The target, a bacterial DsrE family protein: MHGDKHHDHHEHHGSDDERGRKRRTTIVISRHGMGDAPAELSLKLVQSHLGLLDADDRVPYAICLYGEGVKLAVEGSAVLDELRSLAAKGARVVVCTTCLNFFGLADRLQAGAAGSMKDIVEMQWNAKRVITL

The starting binder, a nanobody: QVQLVESGGGLVQAGGSLRLSCAASGFTVSDYIMRWYRQAPGKEREWVAAIYSNDGSTYYADSVKGRFTISRDNAKNTVYLQMNSLKPEDTAVYYCNVADYWGRPPFPEYWGQGTQVTVSA

Folding the sequences together gives this model.
Amino acid sequence: MHGDKHHDHHEHHGSDDERGRKRRTTIVISRHGMGDAPAELSLKLVQSHLGLLDADDRVPYAICLYGEGVKLAVEGSAVLDELRSLAAKGARVVVCTTCLNFFGLADRLQAGAAGSMKDIVEMQWNAKRVITL
Amino acid sequence: QVQLVESGGGLVQAGGSLRLSCAASGFTVSDYIMRWYRQAPGKEREWVAAIYSNDGSTYYADSVKGRFTISRDNAKNTVYLQMNSLKPEDTAVYYCNVADYWGRPPFPEYWGQGTQVTVSA
């Protein structure tokens, strides 16, 4: 029976889980853009936000995309390069499978990986801070 | 079972070169984003380079761009980090990492035990 898990297998826990959670930021994007605004502005804002994260190497623990937010991770998205770069730097870019299937976009995914709502909940729950754009 | 084994570290003079290897088992390296990180004494672990799963796109930290090259050999299931023009500030333990299990995030991150690189002035 491997008890402590937290703080990991290991050592660190209390150490590693606690320290890991202390630093973790999860970003949630539930729309094709940022904020409650006309589509052109909303998309411009999410481009600006993700671009600044990428340029400053502010790599979140996770970026969770659901609802129309899944459109940001598919072919033709204006933020595809930023999402791919953040994922390369270690961000877990999770794109809701149910949403991809609803929009018929599963075969066009170009950034991150398709994941379940259970995965999204886990990434939110494992973060110290969740920021919804 | 997933394992990552780094090798190729050592002591080298500034300006020199080393090639690190990360031999992977339990998964296919081309199916995942494979990464190198490093940790210098007293500092936090920092990302160095990554190679993207399907298309093999490569990404580098600004501090190593133009000097380091990440690559992979799918037949050997191995990822490499070619380090040229080494500087004393590159001194660190280098770790291989895989995390974005295709189709199944979030998943446990897997790390190797690391290989020491020491660059003398």
């Amino acid at each position: 029976m491997h008890g402590d898990k937290h703080h990991d297998h290991h050592e660190h826990h209390g150490s590693d889980d606690e320290r890991g959670r202390k630093r973790r930021t999860t970003i949630v994007i539930s729309r094709h853009g940022m904020g409650d605004a006309p589509a052109e502005l909303s998309l411009k804002l999410v481009q600006s936000h993700l671009g600044l994260l990428d340029a400053d190497d502010r790599v979140p623990y996770a970026i969770c995309l659901y609802g129309e937010g899944v459109k940001l991770a598919v072919e033709g998205s204006a933020v595809l390069d930023e999402l791919r770069s953040l994922a390369a730097k270690g961000a877990r870019v999770v794109v809701c499978t149910t949403c991809l299937n609803f929009f018929g976009l599963a075969d066009r995914l170009q950034a991150g990986a398709a994941g379940s709502m259970k995965d999204i909940v886990e990434m939110q729950w494992n973060a110290k801070r969740v920021i919804t754009l | 079972q997933v394992q990552l084994v780094e090798s190729g570290g050592g002591l080298v003079q500034a300006g020199g070169s080393l090639r690190l290897s990360c031999a992977a088992s339990g998964f296919t390296v081309s199916d995942y984003i494979m990464r190198w990180y490093r940790q210098a004494p007293g500092k936090e672990r920092e990302w160095v380079a990554a190679i993207y799963s399907n298309d093999g796109s490569t990404y580098y930290a600004d501090s190593v761009k133009g000097r380091f090259t990440i690559s992979r050999d799918n037949a050997k299931n191995t990822v490499y980090l070619q380090m040229n023009s080494l500087k004393p500030e590159d001194t660190a333990v280098y770790y291989c990492n895989v995390a974005d299990y295709w189709g199944r995030p979030p998943f446990p991150e897997y790390w190797g035990q690391g290989t020491q690189v020491t660059v003398s002035a």

Residues are numbered sequentially along each chain, not by an antibody scheme. All structures and binding changes here are computed predictions, not laboratory observations.

The site centres on a target helix bearing R84, S85, A87, A88 and K89, which turns through G90 into a strand at R92. The binder's I33, W47, A50, Y52 and Y59 rest against this helix, while its R35, Y37 and W47 hydrogen-bond to the helix backbone. Salt bridges join binder D55 to target R84 and binder E109 to target R92.

Q: Is D100→H + F107→Y expected to enhance or reduce affinity?

A: It is expected to enhance it. Both original CDR3 residues only graze target R92. In a shifted pose, H100 has no lasting contact, but Y107 hydrogen-bonds to target D119 and lies against D119, E122 and M123. Tyrosine adds a hydroxyl suited to an acidic partner, a plausible source of the gain, although H100 may contribute. Both changes carry forward into the best design so far.

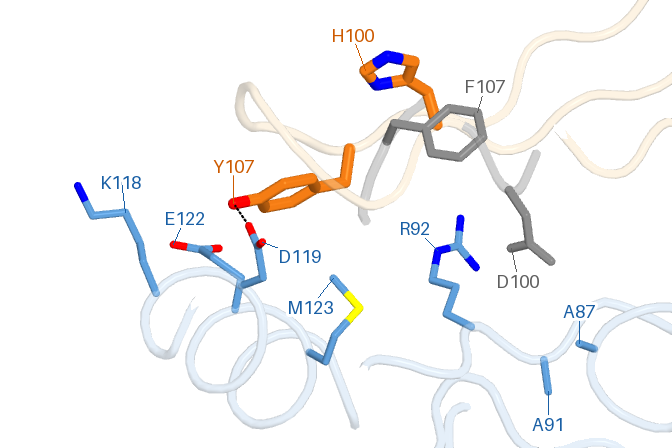
F107→Y and D100→H, with old side chains gray, new ones orange, and target residues including R92, D119, E122 and M123 blue. Each close-up shows one of several predicted models, with close polar atoms joined by dashes; the text follows the consensus of the predictions, so the two can differ.

Q: Will Y101→G + Y107→M let the binder engage the target more strongly?

A: No, less strongly, by prediction. Position 101 in CDR3 has no steady contact before or after, while M107 gives up the tyrosine's hold on target D119, E122 and M123. The pose moves and binder W102 meets target D119, apparently too little to make up for the lost ring. Glycine may also loosen the loop.

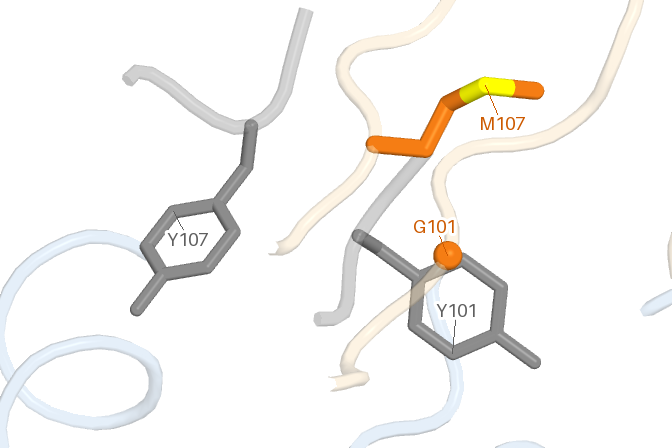
Y107→M and Y101→G, with the old binder laid onto the new pose and no target residue near enough to draw.

Q: Could G103→R + Y107→D weaken the interaction with the target?

A: Yes, weakening is predicted. Binder R103 finds no steady partner. D107 forms a salt bridge with target R92 but abandons D119, E122 and M123, and as the binder shifts, its Y59 leaves target R84. The acidic patch probably repels aspartate, and a new salt bridge need not repay the loss of a broad ring contact.

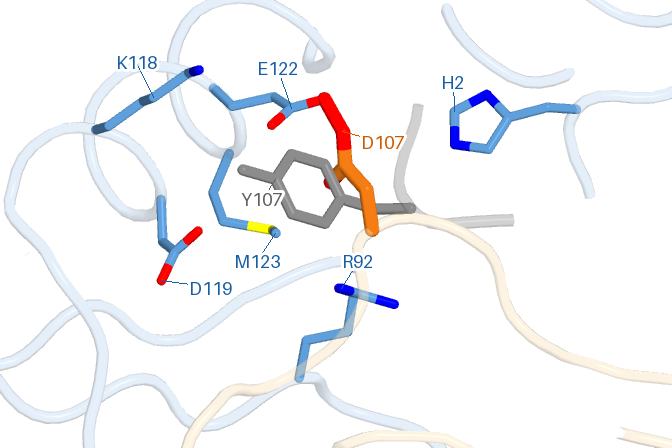
Y107→D with target R92, D119, E122 and M123.

Q: Would Y59→R + G103→Q hurt how this binder sticks to the target?

A: Yes, it is predicted to hurt badly. Y59 in CDR2 covers target R84, S85 and A88, whereas binder G103 has no regular contact. The candidate cannot be placed reliably, so its new contacts are unknown. Trading a flat ring for a positive charge beside target R84 is one possible cause.

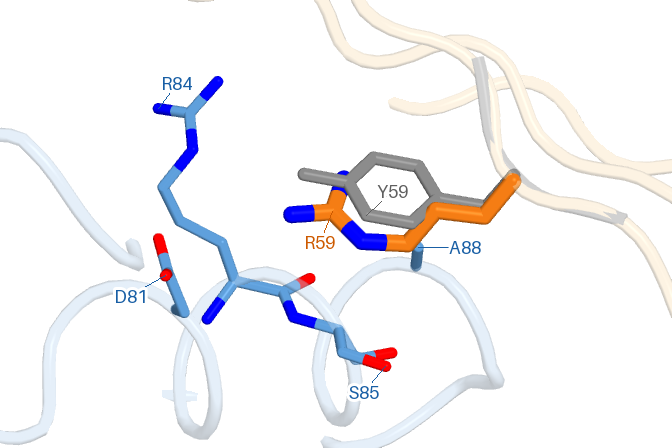
Y59→R laid onto the earlier design's pose, near target D81, R84, S85 and A88.

Q: Does binding rise after D55→W + Y107→R?

A: No, predicted binding falls steeply. The changes remove both the CDR2 acid that pairs with target R84 and the CDR3 ring that meets target D119, E122 and M123. No trustworthy pose emerges. Disturbing both sides of the interface may be too much, but the two effects cannot be separated.

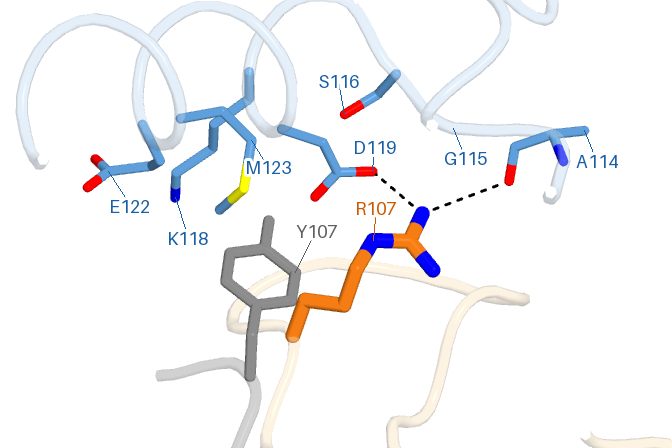
Y107→R with target K118, D119, E122 and M123.

Q: Is Y52→F + D55→N + Y107→R expected to enhance or reduce affinity?

A: It is expected to reduce it greatly. In the best design so far, Y52 leans on target R84 and hydrogen-bonds to the backbone of target G112. Phenylalanine lacks the hydroxyl for that bond, asparagine lacks the charge for the R84 salt bridge, and the ring at binder 107 is gone. These losses may add up, though the new arrangement is too uncertain to inspect.

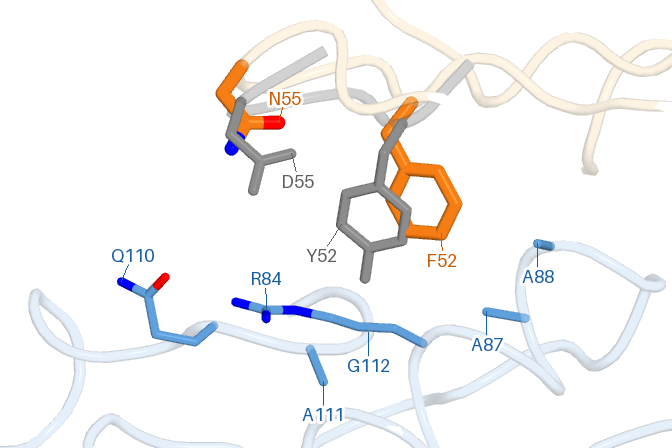
Y52→F and D55→N with target R84, A87, A88 and G112.

Q: Will D55→G + Y107→R let the binder engage the target more strongly?

A: No, the prediction is far weaker engagement, with no dependable pose. Glycine has no side chain to offer target R84. Arginine might seem a natural partner for target D119 and E122, yet nothing suggests it replaces the tyrosine. Since it always accompanies the loss of binder D55, its own effect stays unresolved.

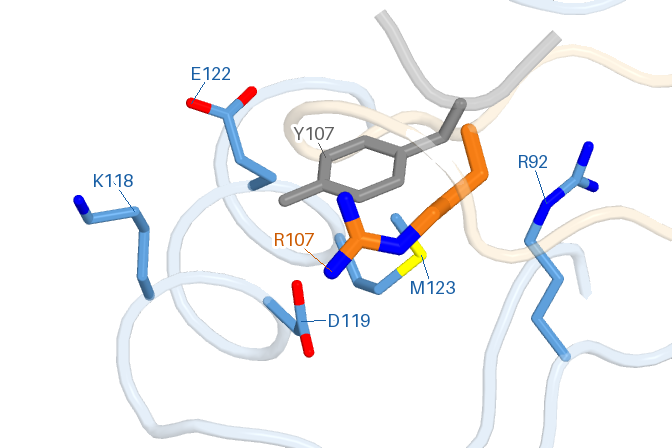
Y107→R laid onto the earlier design's pose, near target R92, D119, E122 and M123.

Q: Could D55→E + Y59→F weaken the interaction with the target?

A: Yes, it is predicted to weaken it severely. The pose shifts, yet E55 still pairs with target R84, and F59 still covers target R84, S85 and A88. The contacts do not explain this result. A longer acid or a missing hydroxyl could disturb the fit, but that is conjecture.

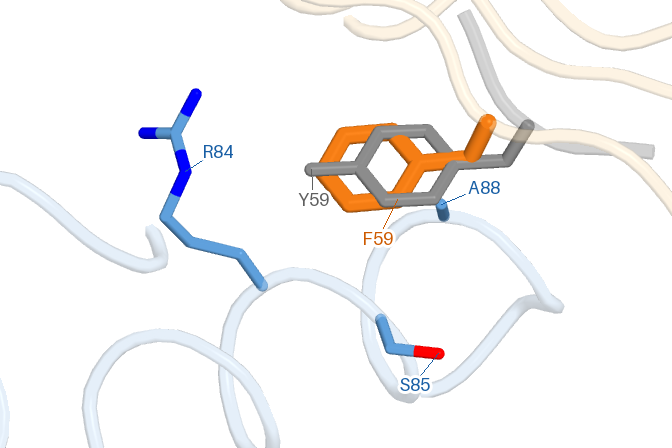
Y59→F with target R84, S85 and A88.

Q: Would A50→E + Y59→W + Y107→V hurt how this binder sticks to the target?

A: Yes, a large loss is predicted, and the binder's placement becomes unclear. Binder A50 and Y59 both sit against target A88, where a charged glutamate and a bulkier ring may not fit. Valine at 107 also lacks the reach and hydroxyl with which tyrosine engages target D119. Any of the three could matter.

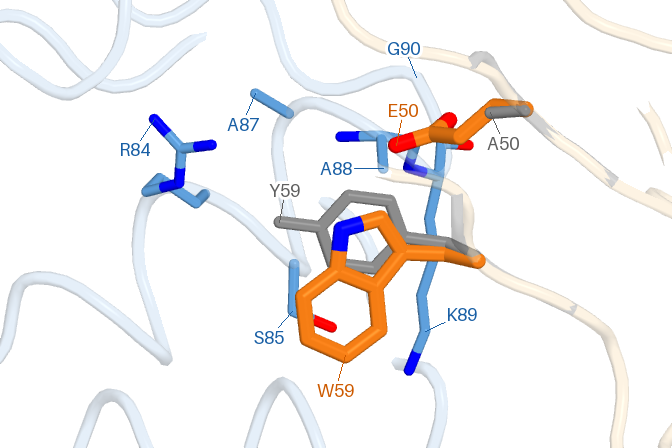
Y59→W and A50→E laid onto the earlier design's pose, near target R84, S85, A88 and K89.

Q: Does binding rise after Y52→L + Y59→F + Y107→H?

A: No, predicted binding stays about flat. L52 loses the bond to target G112 but touches R84 and A88, and F59 keeps its helix contacts. H107, another polar ring, reproduces the hydrogen bond to target D119 and the contacts around it. In the shifted pose, binder P105 also reaches target K118 and E122. Gains and losses seem to balance, and the candidate is not kept. The tolerance of F59 here casts suspicion on D55→E in the earlier pairing.

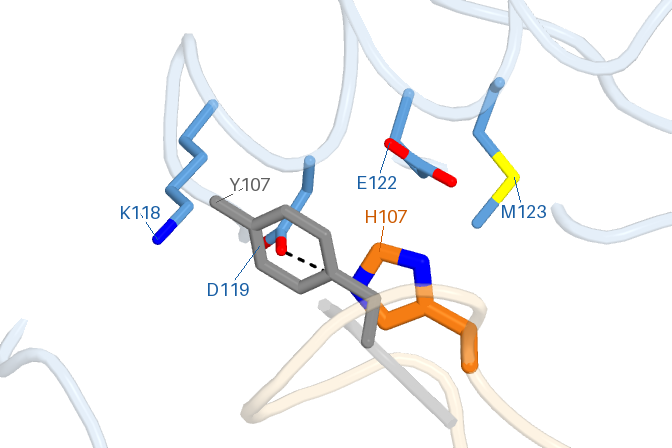
Y107→H with target K118, D119, E122 and M123.

Q: Is D55→Y + A99→Q expected to enhance or reduce affinity?

A: It is expected to reduce it sharply. Tyrosine cannot keep the salt bridge to target R84, and glutamine puts a larger polar group at a CDR3 position where alanine has no steady contact. Without a credible pose the cause is uncertain, though the result fits a need for binder D55.

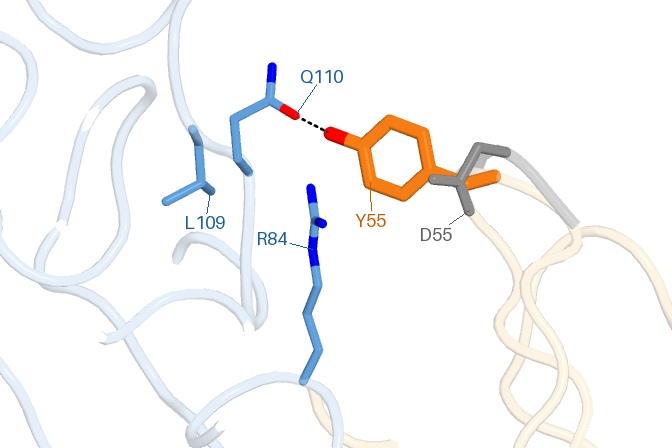
D55→Y with target R84, L109 and Q110.

Q: Will I33→E + A50→V + A99→Q let the binder engage the target more strongly?

A: No, far less strongly, as modelled. I33 in CDR1 and A50 in CDR2 meet target A87 and A88, respectively. Those methyl groups offer nothing to a charge and may leave little room for a branched valine. The candidate has no reliable placement, and its Q99 could share the blame.

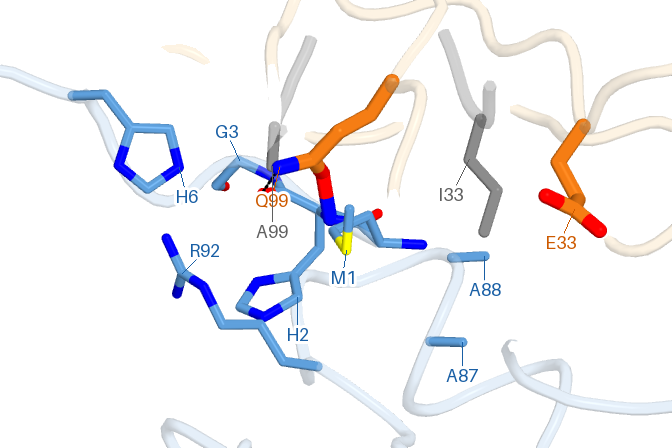
I33→E and A99→Q with target residues including A87, A88 and R92.

Q: Could A99→P + Y107→H weaken the interaction with the target?

A: Yes, it is expected to weaken it greatly, leaving no convincing pose. Histidine at 107 can preserve the tyrosine's contacts with target D119, E122 and M123, as seen earlier, so proline is the likelier culprit. Although binder A99 has no steady target contact, a rigid residue lacking a backbone NH could distort the base of CDR3.

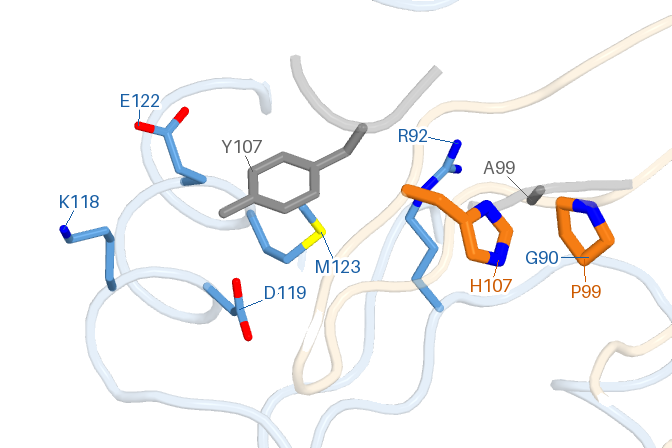
Y107→H and A99→P laid onto the earlier design's pose, near target G90, R92, D119 and M123.

Q: Would I33→L + S57→D + E109→W hurt how this binder sticks to the target?

A: Yes, it is predicted to hurt. L33 still touches target A87, and D57 turns a hydrogen bond with target R84 into a salt bridge. W109 rests on target G90 and R92 but forfeits the salt bridge to R92. As the pose shifts, binder R35, Y52 and W102 lose their contacts with target G90, G112 and A113, respectively. Together these losses probably outweigh the gains.

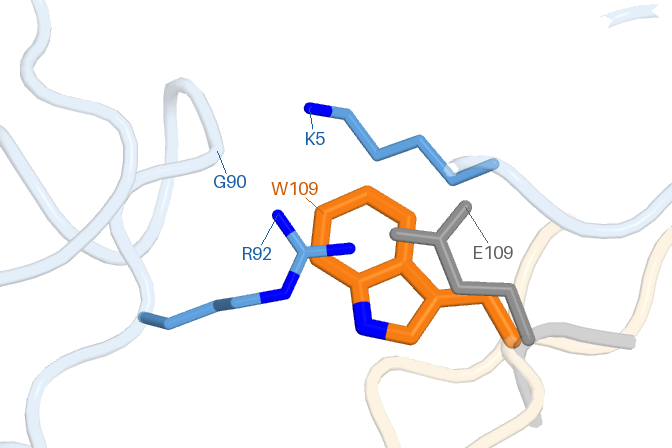
E109→W near target K5, G90 and R92, with the old binder laid onto the new pose.

Q: Does binding rise after A99→F + R104→S + Y107→W?

A: Yes, predicted binding rises greatly. F99 reaches target G90 and R92, where alanine makes no steady contact. W107 moves off target D119 and E122 to spread across R92, V93, V94, A113 and M123, with a backbone hydrogen bond to R92. In the new pose, binder P106 takes over target D119, E122 and M123, while binder W102 leaves target A113. Position 104 has no lasting contact either way.

The two rings plausibly bury more nonpolar surface, though no single change can claim the credit. All three carry forward into the new best design so far.

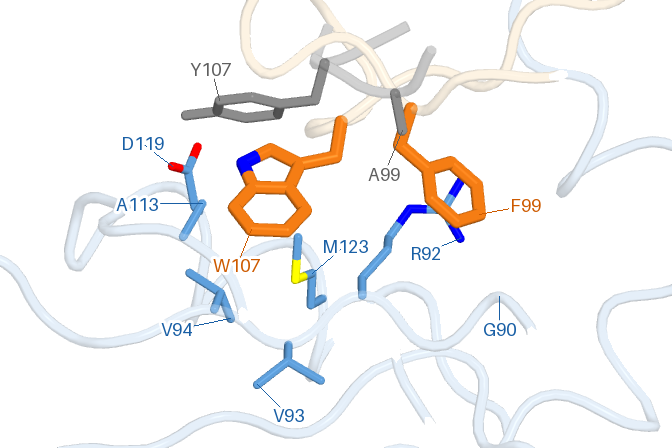
Y107→W and A99→F with target G90, R92, V93, V94, A113 and M123.

Q: Is Y52→E + S57→R + P108→A expected to enhance or reduce affinity?

A: It is expected to enhance it. E52 surrenders the tyrosine's contacts with target A87 and G112 but stays against R84 and adds a salt bridge to it. R57 replaces serine's hydrogen bond to target R84 with a salt bridge to target D81. That leaves its positive charge near R84, a repulsion that binder E52 and D55 may soften. Position 108 has no steady contact before or after.

The pose adjusts: binder W107 gains target D119 and binder E109 pairs with target R92, while binder Y59 loses a hydrogen bond to target R84 and binder P106 leaves target D119 and E122. Better charge matching may explain the net gain, and all three changes are kept.

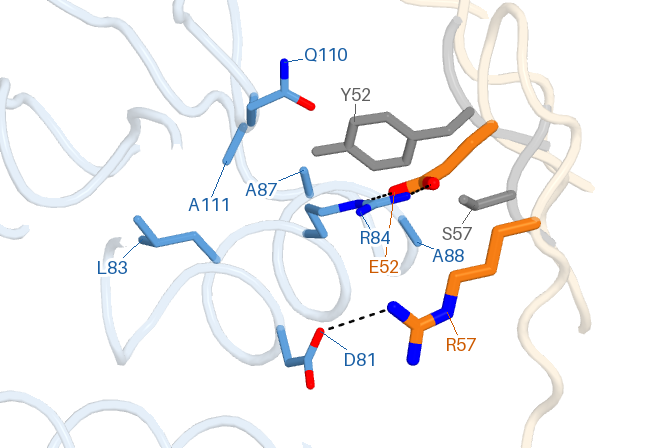
Y52→E and S57→R with target D81, R84, A87 and A88.

Q: Will E52→Y + F99→G + W107→F let the binder engage the target more strongly?

A: No, much less strongly, by prediction. Y52 touches target R84 and A88 without a salt bridge, and G99 loses target G90 and R92. The smaller F107 keeps target V94, A113 and D119 and adds G115, but releases R92, V93 and M123. Binder H100 picks up target R92 as binder Y101 leaves target A113. Thinner coverage of the strand and the lost charge pair may both count.

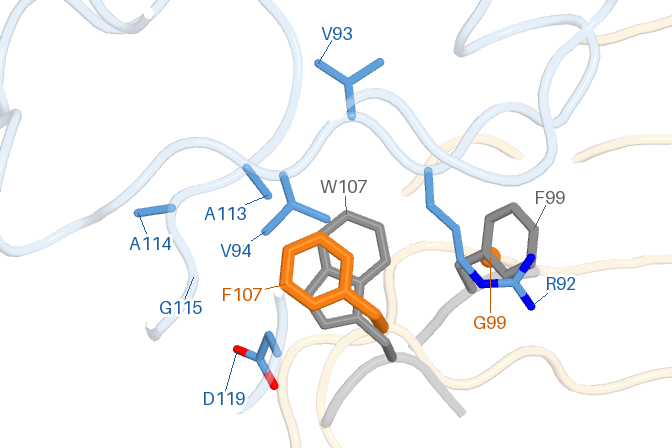
W107→F and F99→G with target R92, V93, V94, A113, G115 and D119.

Q: Would E52→P + Y59→V + Y101→F hurt how this binder sticks to the target?

A: Yes, it is predicted to hurt a great deal, and no clear pose remains. Proline removes a salt bridge to target R84 and may bend CDR2, while valine is probably too short to span target R84, S85 and A88. F101 retains the ring of a tyrosine that touches target A113, so it looks the mildest change, though it is not tested alone.

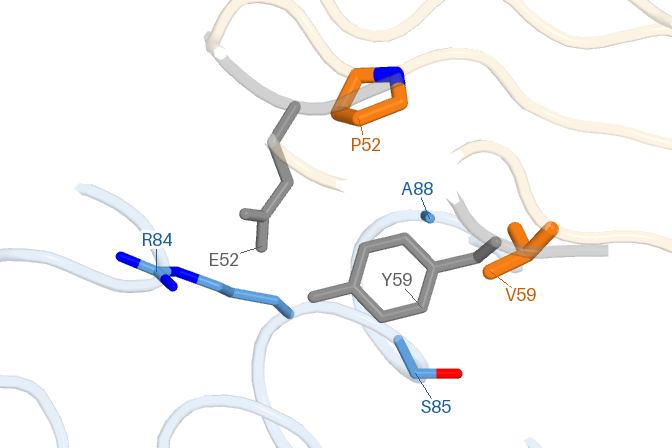
Y59→V and E52→P with target R84, S85 and A88.

The best design overall carries Y52→E + S57→R + A99→F + D100→H + R104→S + F107→W + P108→A. It is predicted to bind far better than the starting nanobody, with a confidently modelled interface.

Its sequence: QVQLVESGGGLVQAGGSLRLSCAASGFTVSDYIMRWYRQAPGKEREWVAAIESNDGRTYYADSVKGRFTISRDNAKNTVYLQMNSLKPEDTAVYYCNVFHYWGSPPWAEYWGQGTQVTVSA

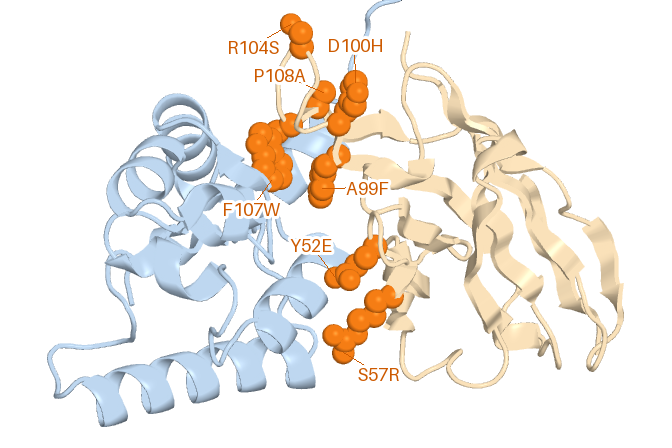
The whole final complex, with the target pale blue, the binder pale orange, and side chains that differ from the start as orange spheres.

What does this target want from a binder? Along its strand and the neighbouring surface, the predictions favor large aromatic side chains: binder F99 against target G90 and R92, and binder W107 across target R92, V93, V94, A113, D119 and M123. Binder Y101 adds a contact with target A113.

They also favor matched charges, with binder E52 and D55 at target R84, binder R57 at target D81, and binder E109 at target R92. Framework E44 pairs with target R23 too. On the helix, they favor a nonpolar residue at binder 33, a small one at 50 and a tyrosine-sized ring at 59. Binder R35, Y37 and W47, never varied, hold the helix backbone.

The predictions argue against replacing binder D55, even with glutamate, crowding position 50, placing charge against target A87 and A88, putting proline at binder 52 or 99, or giving up the ring at 107. Because every candidate combines changes, these preferences remain inferences.